# An antibody Fv against a Bordetella EthD domain-containing protein

The binder covers a largely helical patch, with a little neighbouring strand, on an EthD domain-containing protein from Bordetella genomosp. 8. This surface mixes charged and polar side chains with hydrophobic ones.

Target sequence: MEVPMVKHISLIHRHPGESVADFRAYWLDVHSQLVKGVLPGLRKYVANFPVDVSHAEPLASGRQLSCDAIVELHFDSLDALKAAIRSPGWQSEKRKASSARLIDLSLNQYMIADEVPIALDA

Starting design: VH: QVQLVQSGGGLVQPGGSLRVSCAASGFTFKNYVMDWVRQAPGKGFEWVGRSLTEANGGTTEYAASVRGRFTISRHTSEDLLYLELNTVKTEDTAVYFCARANFEISEGKGYYNAFDIWGQGTMVTVSS VL: DIQMTQSPSSVSASVGDRVIITCRASQGILGMVAWYQQKPGRAPRLLIYDYDKLQSGVPSRFSGRGSGTEFTLTINSLQPEDFATYYCQQDYDLPLTFGGGTKVEIK

All structures and effects on binding here are computed, not measured, and may be mistaken. Binder residues carry H: for the heavy chain or L: for the light chain, and target residues have no prefix. Numbering is sequential along each chain and follows no antibody scheme. Each variant is made from the best design so far, called the working design, and compared with it.

## The light-chain loops and CDR-H3

What happens when L:Leu30Asp and L:Tyr92Asp are made together?

The variant ranks far lower. In the working design, L:Leu30 of CDR-L1 rests against Leu81 and Ile112, and L:Tyr92 of CDR-L3 against Ile85. They also make backbone hydrogen bonds to Lys82 and Gln91, respectively. With both aspartates, the binder cannot be placed reliably. Burying carboxylates against hydrocarbon is probably costly, though the two effects cannot be separated.

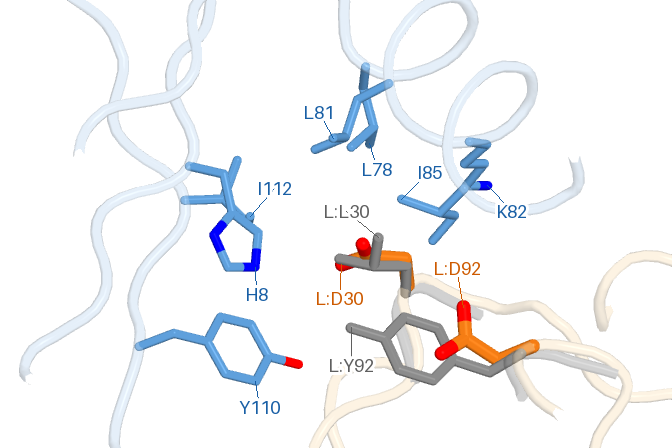
L:Leu30Asp and L:Tyr92Asp are overlaid on the earlier pose near Leu81, Ile85 and Ile112, with old side chains gray, new ones orange and target residues blue. Each close-up shows one of several predicted models, with close polar atoms joined by dashes; the description keeps to bonds found in a majority of the models.

What does H:Lys109Tyr do in CDR-H3?

Predicted affinity stays about the same. The lysine has no lasting contact with the target, whereas the tyrosine lies against Pro40, Gly41 and Ala80 and hydrogen-bonds to Arg43. Elsewhere, H:Glu61 gains contacts with Ser92 and the Glu93 backbone, and H:Glu107 with Asp79. These additions bring no clear benefit, for reasons the contacts do not reveal, and the lysine stays.

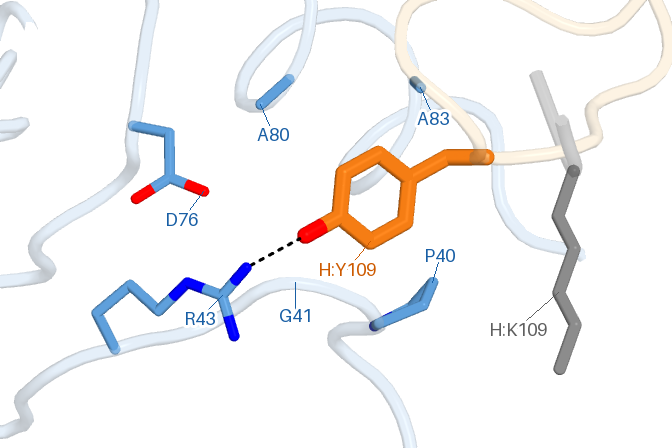
H:Lys109Tyr is shown with Pro40, Gly41, Arg43 and Ala80.

How does L:Leu30Asn fare alone?

It is far inferior by the score. The leucine's contacts with Leu81, Lys82 and Ile112 give way to an uncertain binding arrangement. Asparagine is similar in size to leucine but polar, which suggests that this position needs hydrophobic character and that even an uncharged amide suits it poorly.

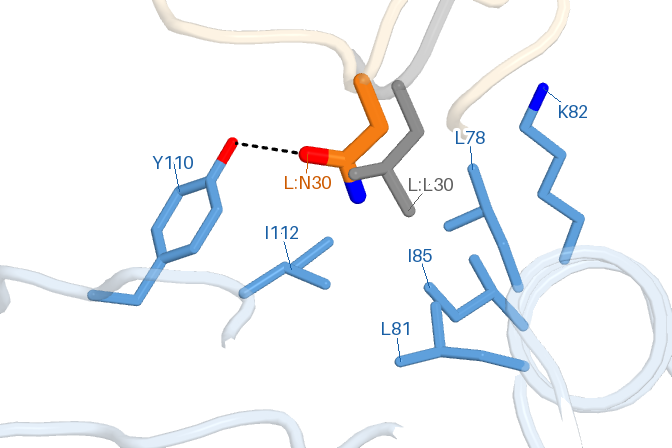
L:Leu30Asn appears beside Leu81, Lys82, Tyr110 and Ile112.

What follows from combining L:Asp50Arg with L:Tyr92Arg?

The modelled interface deteriorates sharply. Beforehand, L:Asp50 in CDR-L2 forms salt bridges with Lys82 and Arg86, while L:Tyr92 covers Ile85. Afterwards, no dependable pose emerges. Repulsion from the target's positive side chains and loss of the aromatic ring are both plausible causes.

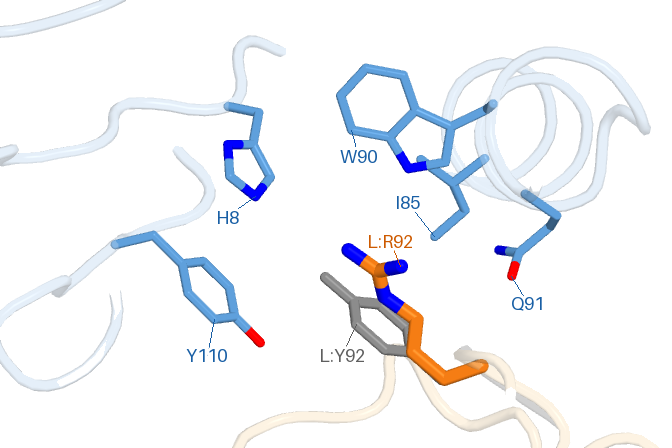
L:Tyr92Arg is laid onto the earlier pose near Ile85, Trp90 and Gln91.

## Around Arg86, Gln91 and Lys96

What is the effect of H:Tyr112Asn together with L:Asp93Ser?

This variant ranks higher and becomes the working design. In CDR-H3, position H:112 only grazes Arg86 with either side chain. In CDR-L3, L:Asp93 gives up a salt bridge to Lys96, and the serine merely brushes Gln91 and Lys96. The contacts do not explain the gain, and neither change can take the credit alone.

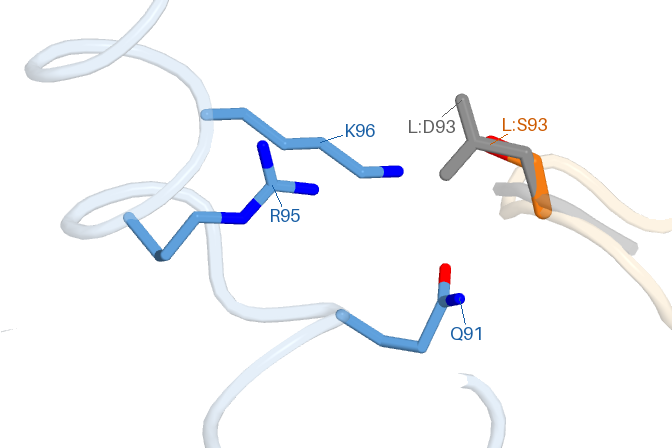
L:Asp93Ser is drawn with Gln91, Arg95 and Lys96.

How does the design respond to L:Asp91Leu?

Predicted affinity is much lower. L:Asp91 in CDR-L3 forms a salt bridge with Arg86, and with leucine there the binder's placement becomes doubtful. Leucine has a similar branched shape but no charge, so it probably deprives the arginine of an important partner.

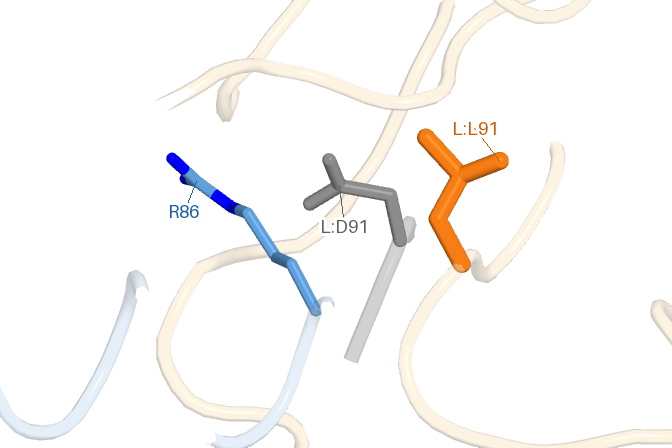
L:Asp91Leu is shown next to Arg86.

And what about L:Leu94Glu, further along CDR-L3?

The modelled interaction gets weaker. Both residues lie against Gln91 and make backbone hydrogen bonds to Gln91 and Lys96, so the contacts offer no clear reason. Possibly the glutamate pays to shed water without gaining a salt bridge to Lys96.

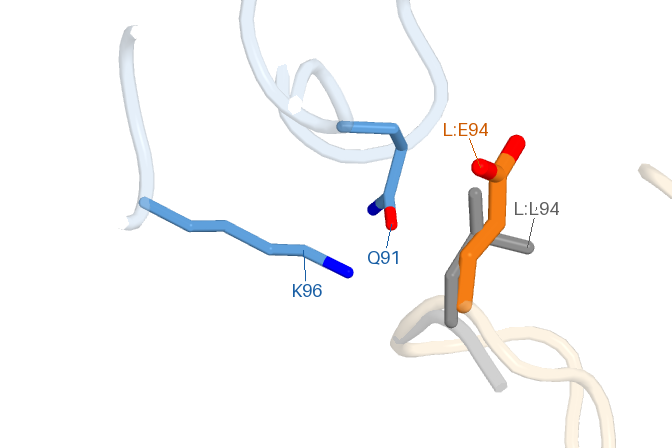
L:Leu94Glu appears with Gln91 and Lys96.

Where does a variant with L:Leu30Phe and L:Asp91Arg rank?

It ranks far below the working design. There, L:Leu30 fits against Lys82 and Ile112 and L:Asp91 pairs with Arg86, but the variant has no trustworthy pose. An arginine facing Arg86 would be expected to repel it. That could account for the whole loss, so the effect of phenylalanine remains unknown.

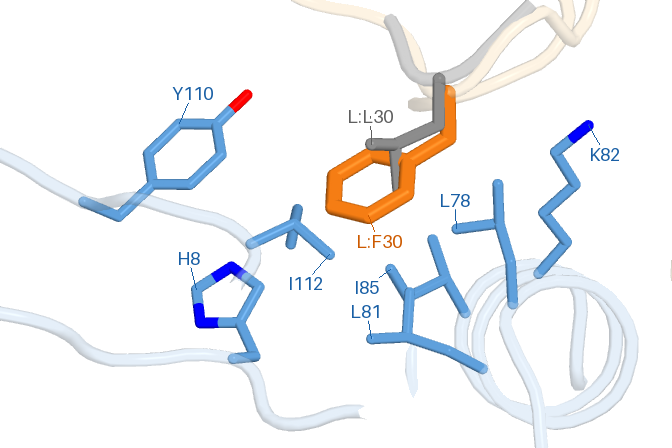
L:Leu30Phe is superimposed on the earlier pose among Leu81, Lys82, Tyr110 and Ile112.

What comes of pairing L:Asp91Tyr with L:Ser93His?

The result is greatly inferior by the score. The aspartate bridges to Arg86 and the serine only skims Gln91 and Lys96, while neither replacement can be located with confidence. Losing the charge at L:91 is the likelier cause, given the leucine variant, although histidine may contribute.

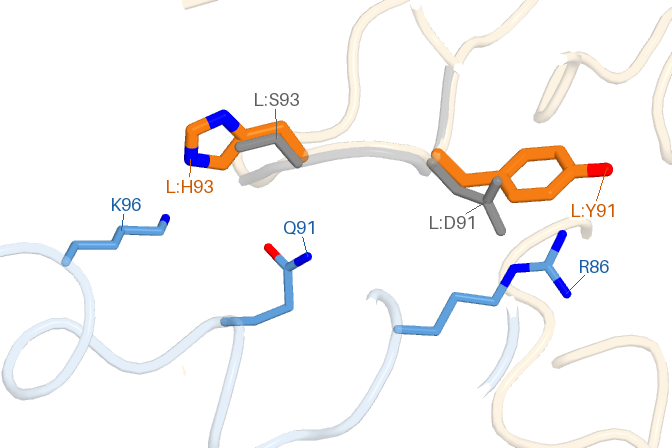
L:Asp91Tyr and L:Ser93His are shown with Arg86, Gln91 and Lys96.

## Along CDR-L3 and across to CDR-L2

What does L:Leu96Trp do to the interface?

The modelled interface improves greatly, and this variant becomes the working design. L:Leu96 in CDR-L3 makes no consistent contact with the target, whereas the tryptophan settles against Gln91. Its larger ring probably fills space that leucine cannot reach. Since this is the only change, the gain belongs to it.

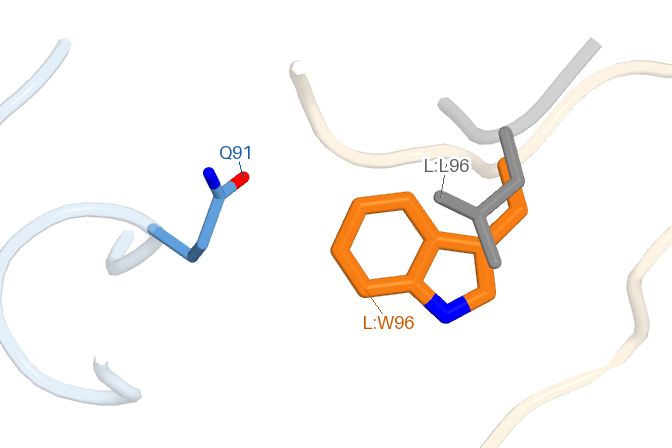
L:Leu96Trp is drawn beside Gln91.

How do L:Asp91Glu and L:Tyr92Phe perform together?

They lower the predicted affinity. Glutamate retains the salt bridge to Arg86, and phenylalanine retains both the Ile85 contact and the backbone hydrogen bond to Gln91. L:Asp50 even picks up a bridge to Lys82, so the contacts leave the decline unexplained. The longer acid or the missing hydroxyl could be responsible.

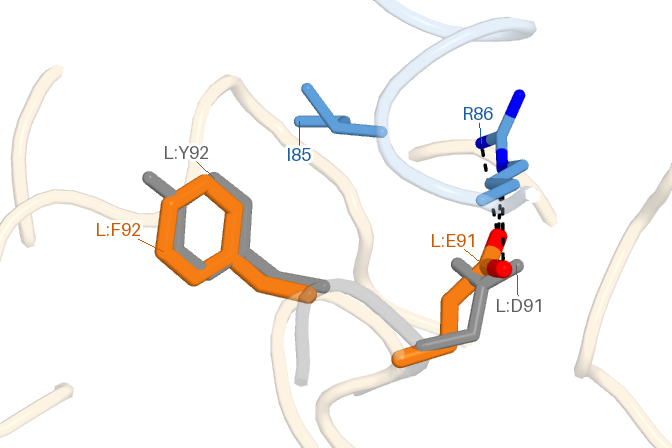
L:Asp91Glu and L:Tyr92Phe appear with Ile85 and Arg86.

What happens with L:Ser93Phe?

The variant ranks lower. In the working design, the serine now hydrogen-bonds to Lys96, whereas phenylalanine simply leans against that residue. H:Asn113 gains a hydrogen bond to the Arg86 backbone and L:Asp91 adds packing against Arg86, but these apparently do not compensate. A small polar group seems to suit L:93 better than a bulky nonpolar ring.

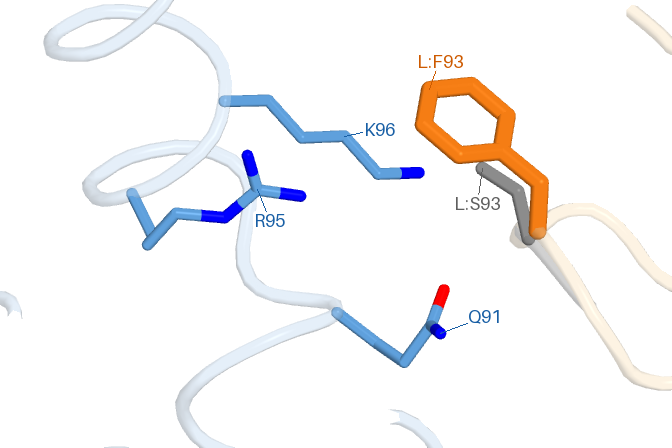
L:Ser93Phe is shown near Gln91, Arg95 and Lys96.

What is the outcome of L:Asp91Gly?

The modelled interaction becomes much weaker. The salt bridge to Arg86 disappears, and glycine keeps no stable contact in its place. Because glycine adds no bulk, crowding cannot explain every loss at this position. The missing negative charge is the simplest common explanation for the large ones.

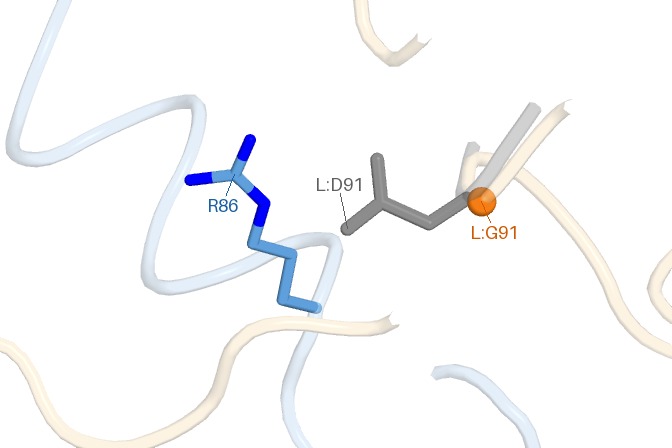
L:Asp91Gly is drawn with Arg86.

How does L:Asp50Glu fare alongside L:Ser93Asn?

By the score, the pair is far inferior. Glutamate keeps the aspartate's bridge to Arg86 and adds one to Lys82, while asparagine hydrogen-bonds to Lys96 as serine does. These contacts do not account for the drop. The longer side chains may fit less comfortably, but neither is tested alone.

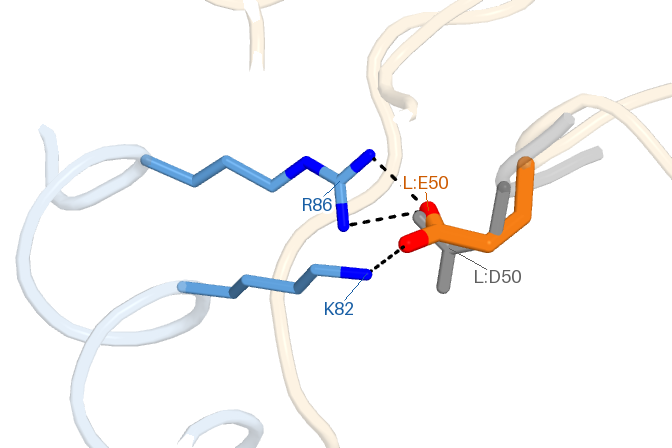
L:Asp50Glu appears with Lys82 and Arg86.

## The interface as a whole

The best design carries H:Tyr112Asn, L:Asp93Ser and L:Leu96Trp. It ranks far higher than the starting design, and its interface is predicted with confidence.

Final design: VH: QVQLVQSGGGLVQPGGSLRVSCAASGFTFKNYVMDWVRQAPGKGFEWVGRSLTEANGGTTEYAASVRGRFTISRHTSEDLLYLELNTVKTEDTAVYFCARANFEISEGKGYNNAFDIWGQGTMVTVSS VL: DIQMTQSPSSVSASVGDRVIITCRASQGILGMVAWYQQKPGRAPRLLIYDYDKLQSGVPSRFSGRGSGTEFTLTINSLQPEDFATYYCQQDYSLPWTFGGGTKVEIK

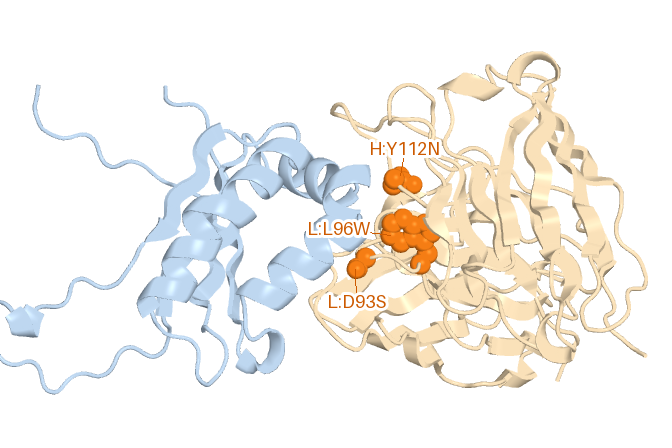
The whole final complex shows the target in pale blue and the binder in pale orange, with side chains that differ from the start as orange spheres.

What does this target want from a binder?

The predictions favor short acidic side chains facing Arg86, with the clearest evidence at L:Asp91 and support from paired changes at L:Asp50. They also favor hydrophobic contact nearby: L:Leu30 against Tyr110 and Ile112, L:Tyr92 against Ile85, and L:Leu94 and the large ring of L:Trp96 against Gln91. At L:93 they favor a small polar serine near Lys96, although its gain is seen only together with H:Asn112.

Several untested positions complete the modelled interface. L:Met32 lies against Lys82, Ile85 and Arg86, H:Tyr111 against Arg86, and H:Leu52 and H:Asn56 against Pro88, while H:Arg67 pairs with Glu93.

The predictions argue against removing the charge at L:91, making L:30 polar, or placing glutamate at L:94 or phenylalanine at L:93. Even conservative pairs that lengthen an acid rank lower, so an extra contact or salt bridge is not enough reason to expect higher affinity.